Side-chain replacements in a nanobody designed against a DUF4157 protein

The target is a DUF4157 domain-containing protein from Vibrionaceae.

Target sequence: MINEVSQWIEFTVAQYMPHARKCSELASHLKGYYPEEFLENSYFLVTNDIPKPQIISSDPFLNAFIEMDVDGITYKNLYFVKPHVANNLALHVHELVHVAQWSMLGAQGFITRYISEVGSLGYDKAPLELMAYEIDNKFQSGTEVFDILGIVKQRI

Starting nanobody, numbered sequentially along its chain: EVQLVESGGGLVQPGGSLRLSCAASGFLVSDNLMSWVRQAPGKGLEWIGRIRTDGSTKYNPSLESLVTISRDNSKNTLYLQMNSLRAEDTATYYCARVDFRKDNGRPSLTIYWGQGTTVTVSS

All structures and effects on binding described here come from computation rather than experiment.

The first design makes the replacement D99E in the binder's CDR3, where Asp99 has no lasting contact with the target. Predicted affinity rises, and this becomes the running best. Glu99 makes no lasting contact either, so the effect may be indirect. Nearby, binder Phe100 exchanges target Asp69 for Glu67, and binder Leu109 exchanges target Met68 for Phe65.

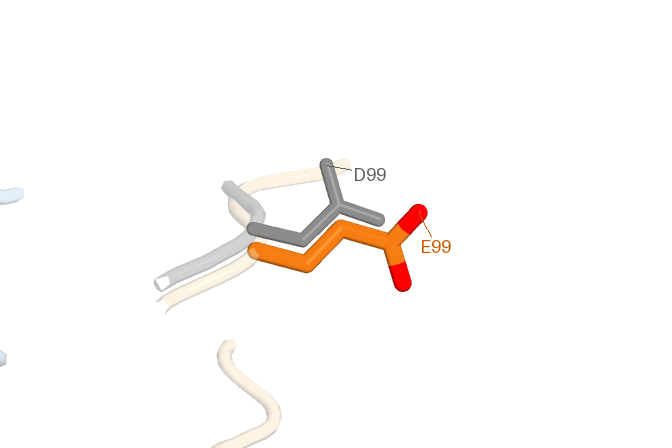
D99E, with the old side chain gray and the new one orange; target residues, blue in close-ups, are too distant to appear here. Throughout, dashed lines are the polar contacts of just the one model drawn; the description keeps to bonds found in a majority of the models.

The next design combines K58L/P107E. In CDR2, Lys58 rests against target Ile56, while Pro107 in CDR3 lies on target Met68 and Tyr123. The pair raises predicted affinity, and both are kept. Leu58 stays on Ile56. Glu107 meets target Val70, hydrogen-bonds to the backbone of target Asp71 and, through its own backbone, bonds to target Tyr133, while binder Leu109 regains Met68. The new bonds may outweigh the repulsion between Glu107 and Asp71, although this design cannot separate the two replacements.

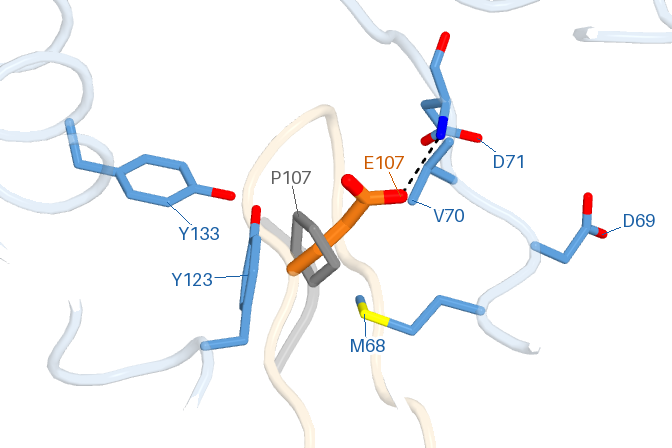
P107E among target Met68, Val70, Asp71, Tyr123 and Tyr133.

V98S/S108Y alters two CDR3 residues: Val98, which contacts target Ala64, and Ser108, which grazes target Met68, Tyr123 and Asp124. Predicted affinity falls sharply, and the running best stands. The nanobody adopts a different pose, with Ser98 hydrogen-bonded to target His19 and Tyr108 lacking a stable partner. Either the lost hydrophobic contact or the added bulk could have disfavored the earlier arrangement.

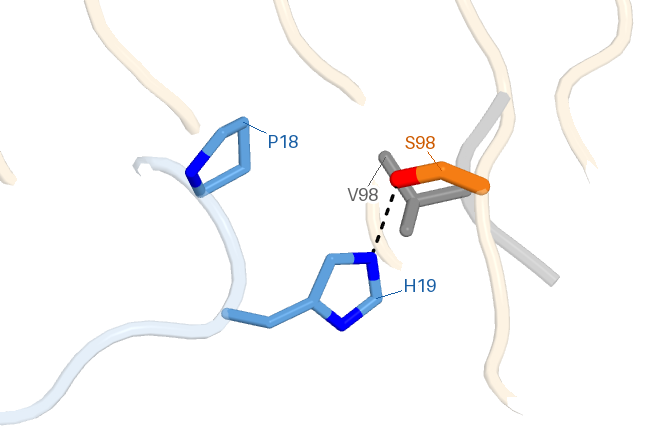
V98S near target Pro18 and His19, with the previous binder superimposed on the new pose.

L109I changes a CDR3 leucine that sits against target Ala64, Phe65, Met68 and Tyr123 and hydrogen-bonds through its backbone to target Asp124. Predicted affinity rises, so Ile109 joins the running best. Its partners are the same as those of leucine and do not explain the gain. Branching closer to the backbone may simply fit this hydrophobic patch better.

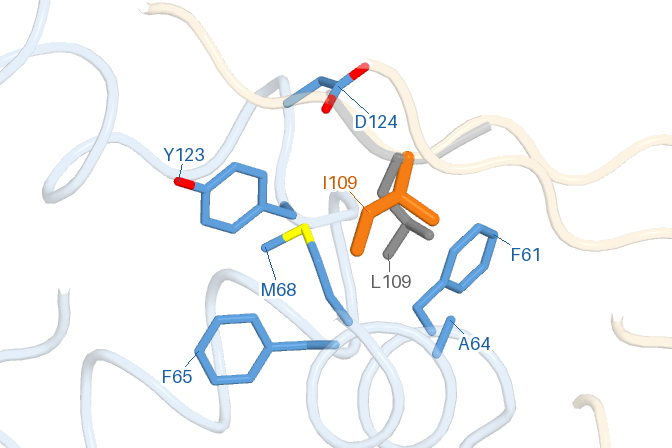
L109I with target Ala64, Phe65, Met68, Tyr123 and Asp124.

In R106F, an aromatic ring replaces a CDR3 arginine that leans on target Tyr133. The result is a fall in predicted affinity, and Arg106 stays. Phe106 reaches target Ala90, Leu91, His94 and Asp136 as well as Tyr133, and binder Lys102 gains a hydrogen bond to the backbone of target Asp69. Broader contact is thus no guarantee of improvement, perhaps because arginine suits the neighborhood of an aspartate better than a nonpolar ring does.

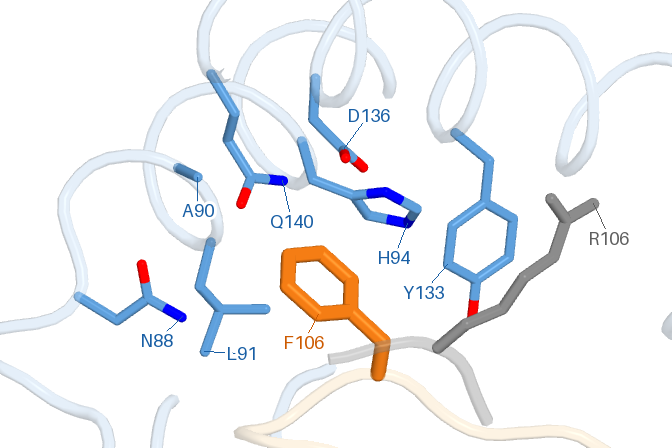
R106F beside target Ala90, Leu91, His94, Tyr133 and Asp136.

L33Y/I111L replaces Leu33 in CDR1, which touches target Glu67, and Ile111 in CDR3, which touches target Phe61. Predicted affinity falls, and neither is kept. Both new residues retain those partners and binder Lys102 again bonds to the target Asp69 backbone, but binder Arg50 no longer lies against Glu67. Crowding by the larger tyrosine is one possible cause, and a poorer fit of Leu111 is another.

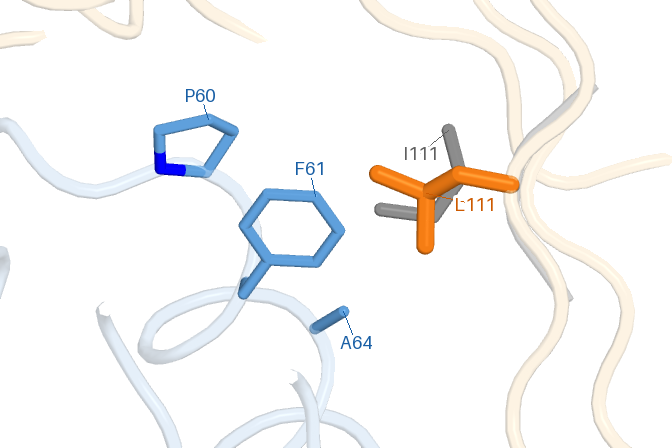
I111L next to target Pro60, Phe61 and Ala64.

Y59S removes a CDR2 ring that only brushes target Ile56. Predicted affinity is essentially unchanged, and the running best keeps Tyr59. Serine makes the same marginal contact, suggesting that the ring contributes little to the interface.

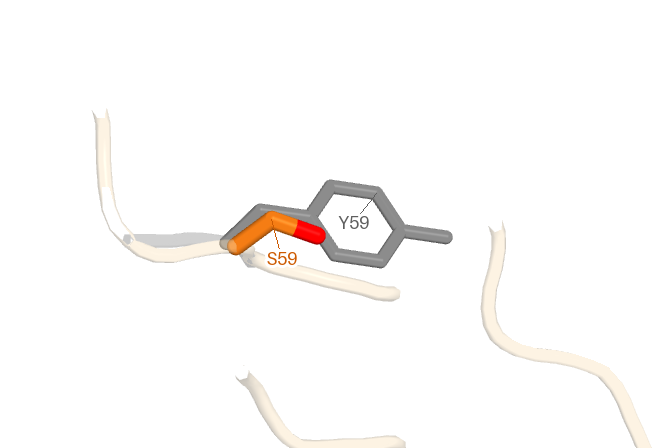
Y59S, with no target residue near enough to be drawn.

L58K restores the original lysine where binder Leu58 rests on target Ile56. Predicted affinity holds about level, and Leu58 remains. Lysine also rests on Ile56, and binder Lys102 picks up its bond to the target Asp69 backbone. This indifference implies that the gain from K58L/P107E came mainly from position 107.

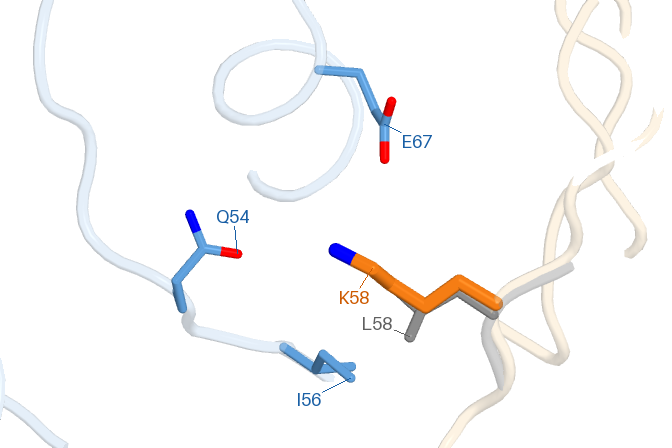
L58K with target Gln54, Ile56 and Glu67.

I109F puts a ring where binder Ile109 meets target Ala64, Phe65, Met68 and Tyr123. Predicted affinity falls, and the design is set aside. Phe109 adds target Phe61 to these partners but loses the backbone hydrogen bond to target Asp124, which instead engages binder Arg101 and Ser108. Binder Arg50 also loses its packing against target Glu67. The larger side chain seems to force an adjustment of the loop that the new contacts do not repay.

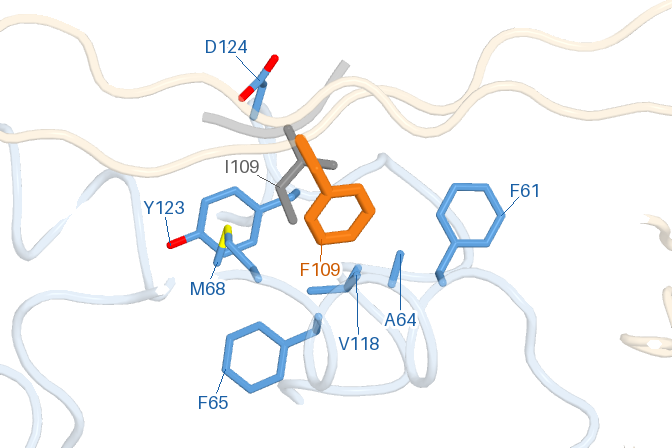
I109F among target Phe61, Ala64, Phe65, Met68, Tyr123 and Asp124.

V98M/E107L changes binder Val98, now only skimming target Ala64, and binder Glu107, which hydrogen-bonds to target Asp71 and Tyr133. A large fall in predicted affinity follows, and both are dropped. Met98 scarcely reaches target Pro60 and Ala64. Leu107 lies on target Met68, Val70 and Tyr123 and keeps the Tyr133 bond, but has none to the Asp71 backbone; binder Arg50 again stops packing against target Glu67. The missing hydrogen bond may matter, though the longer methionine could equally be responsible.

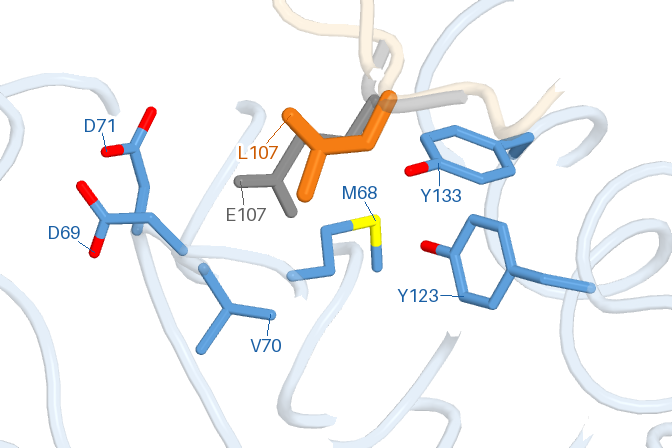
E107L beside target Met68, Val70, Asp71, Tyr123 and Tyr133.

With I109K, a charged side chain takes the place of the binder isoleucine facing target Ala64, Phe65, Met68 and Tyr123. Predicted affinity falls steeply, leaving the running best as it is. The nanobody can no longer be placed reliably on the target, so no new contacts can be described. The cost of burying a charge among hydrophobic residues is a likely reason.

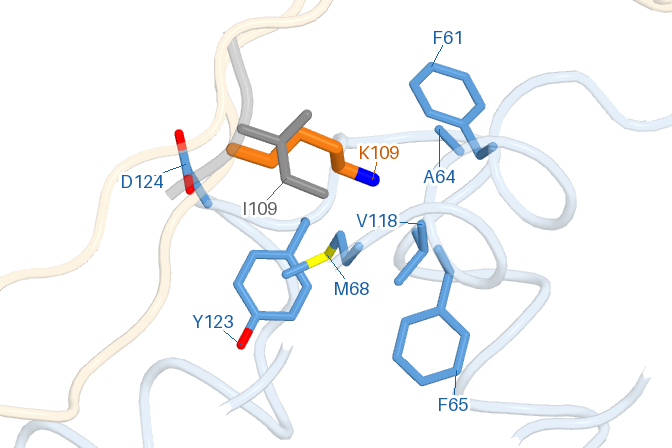
I109K with target Ala64, Phe65, Met68 and Tyr123.

L58I swaps the binder leucine on target Ile56 for its isomer. There is no appreciable change in predicted affinity, and Leu58 is retained. Ile58 makes the same contact, so a stretch of aliphatic side chain, which lysine also supplies, appears sufficient here.

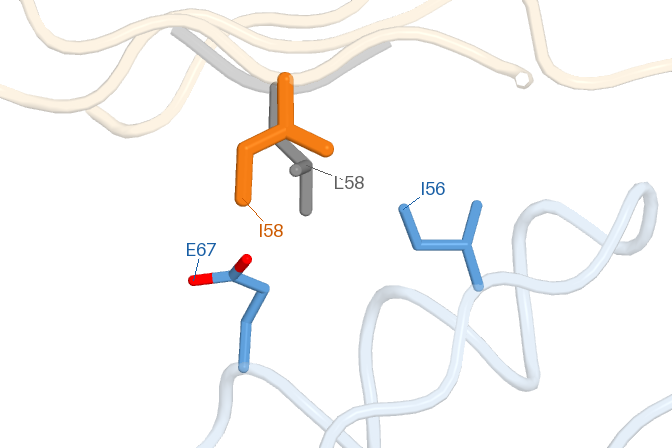
L58I near target Ile56 and Glu67.

E107P/I109L returns two binder positions to their starting residues, replacing the glutamate bonded to target Asp71 and Tyr133 and the isoleucine on the hydrophobic patch. Predicted affinity falls far below that of the running best, which stands. Pro107 touches target Met68 and Tyr123 but makes neither hydrogen bond, and Leu109 lacks the Met68 contact, although binder Ser108 gains a bond to target Asp124. Proline has neither a polar side chain nor a backbone NH, which plausibly accounts for part of the loss.

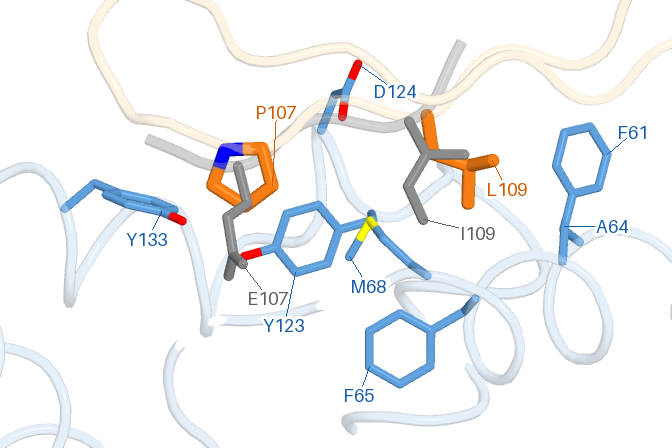
E107P/I109L with target Ala64, Phe65, Met68, Tyr123, Asp124 and Tyr133.

I109V shortens the binder side chain that spans target Ala64, Phe65, Met68 and Tyr123. Predicted affinity falls, so isoleucine stays. Valine preserves Met68, Tyr123 and the backbone bond to target Asp124, but is apparently too short to reach Ala64 and Phe65.

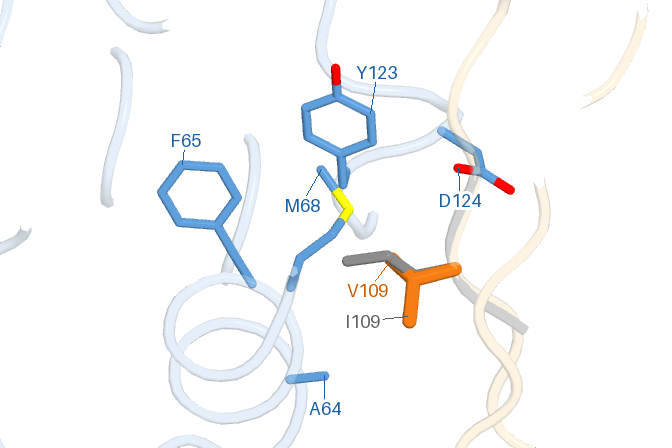
I109V facing target Ala64, Phe65, Met68, Tyr123 and Asp124.

F100A/K102R alters CDR3 at Phe100, which covers target Glu67 and Met68, and Lys102, which forms a salt bridge with target Asp71 close to target Lys82. The fall in predicted affinity is large, and neither replacement is carried forward. No dependable pose emerges. Removing the ring may strip away important packing, or arginine may fit poorly beside Lys82, but their effects cannot be told apart.

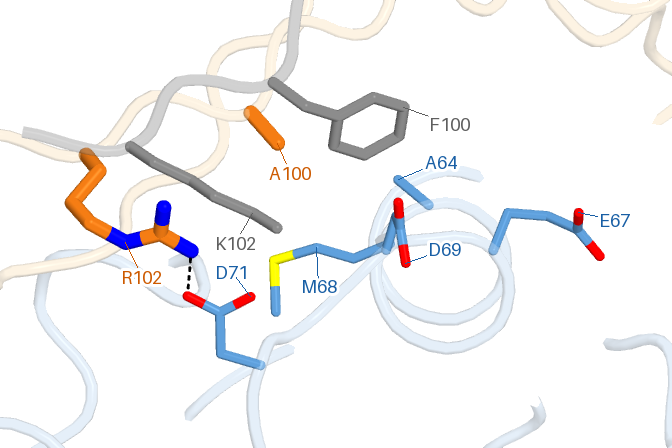
F100A/K102R with target Glu67, Met68, Asp69 and Asp71.

E107H replaces the binder glutamate that bonds to target Tyr133 and the Asp71 backbone while lying near the negative charge of Asp71. Predicted affinity stays about the same, and Glu107 remains. His107 preserves both bonds, avoids the like-charge pairing and adds packing against target Met68, Val70, Asp71 and Tyr123. The shared hydrogen bonds therefore seem to matter more than charge or extra contact.

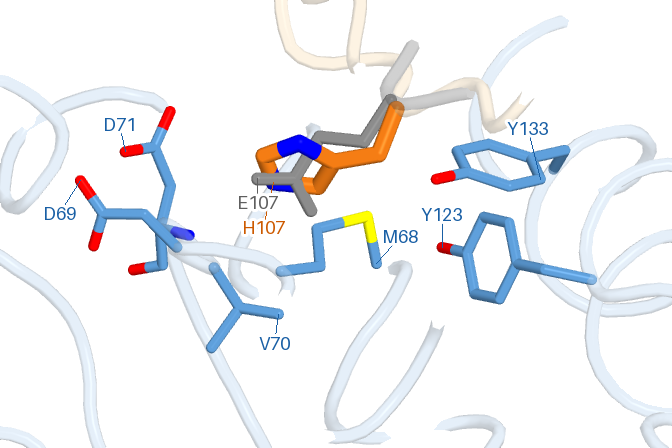
E107H among target Met68, Val70, Asp71, Tyr123 and Tyr133.

I109M introduces an unbranched side chain where binder Ile109 contacts target Ala64, Phe65, Met68 and Tyr123. Predicted affinity falls, and the replacement is discarded. Met109 holds Ala64, Tyr123 and the backbone bond to target Asp124 but loses Phe65 and Met68, suggesting that shape matters here as well as hydrophobicity.

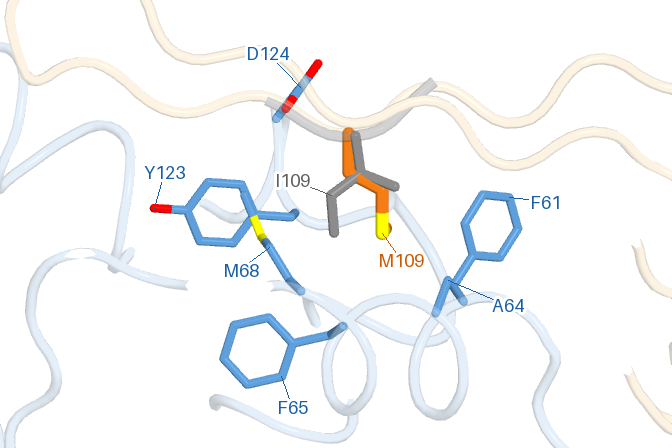
I109M beside target Ala64, Phe65, Met68, Tyr123 and Asp124.

R52W exchanges a CDR2 arginine that forms a salt bridge with target Glu67. With tryptophan, predicted affinity falls, and Arg52 is kept. Trp52 makes only glancing contact with Glu67, and binder Arg50 loses its packing there too. The likely cost is the missing charge pair, which a neutral ring cannot supply.

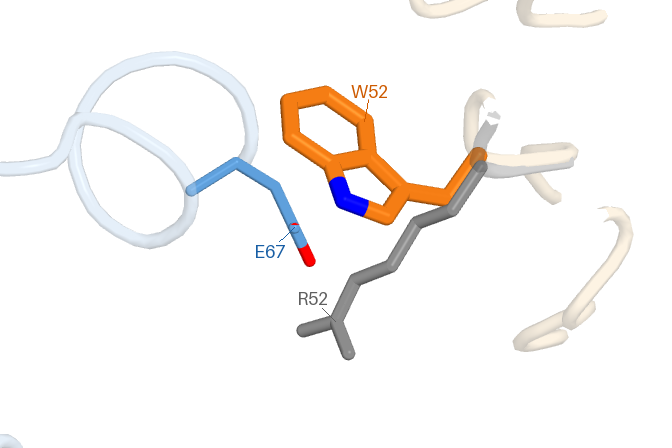
R52W next to target Glu67.

The best design overall carries D99E/K58L/P107E/L109I. Its predicted affinity is far above that of the starting nanobody, and its interface is modelled with confidence.

Final sequence: EVQLVESGGGLVQPGGSLRLSCAASGFLVSDNLMSWVRQAPGKGLEWIGRIRTDGSTLYNPSLESLVTISRDNSKNTLYLQMNSLRAEDTATYYCARVEFRKDNGRESITIYWGQGTTVTVSS

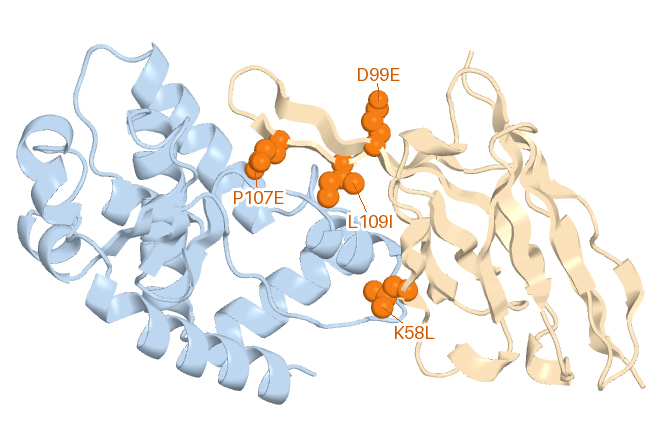
The final complex, with the target pale blue, the binder pale orange and the side chains that differ from the start as orange spheres.

The predictions favor a binder whose CDR3 fits the target's hydrophobic patch at Ala64, Phe65, Met68 and Tyr123 while keeping the surrounding hydrogen bonds. Isoleucine at binder position 109 does this best, ahead of leucine, valine, methionine and phenylalanine, and far ahead of lysine. At position 107 they favor glutamate or histidine, each able to bond to both the target Asp71 backbone and Tyr133. Glutamate is preferred to aspartate at 99 despite having no steady contact, and arginine is preferred to the aromatic residues tried at 52, opposite target Glu67, and at 106, on target Tyr133.

Binder Phe100 and Lys102 are best preserved, as are Leu33, Val98, Ser108 and Ile111, although the evidence for these comes only from paired replacements. The framework residues Val37, Leu45, Trp47 and Trp113 surround target Pro60 in both the starting and final models but are untested, while binder positions 58 and 59 tolerate the replacements tried. Above all, the predictions argue against placing a charge in the hydrophobic patch or giving up a hydrogen bond or salt bridge for added nonpolar bulk.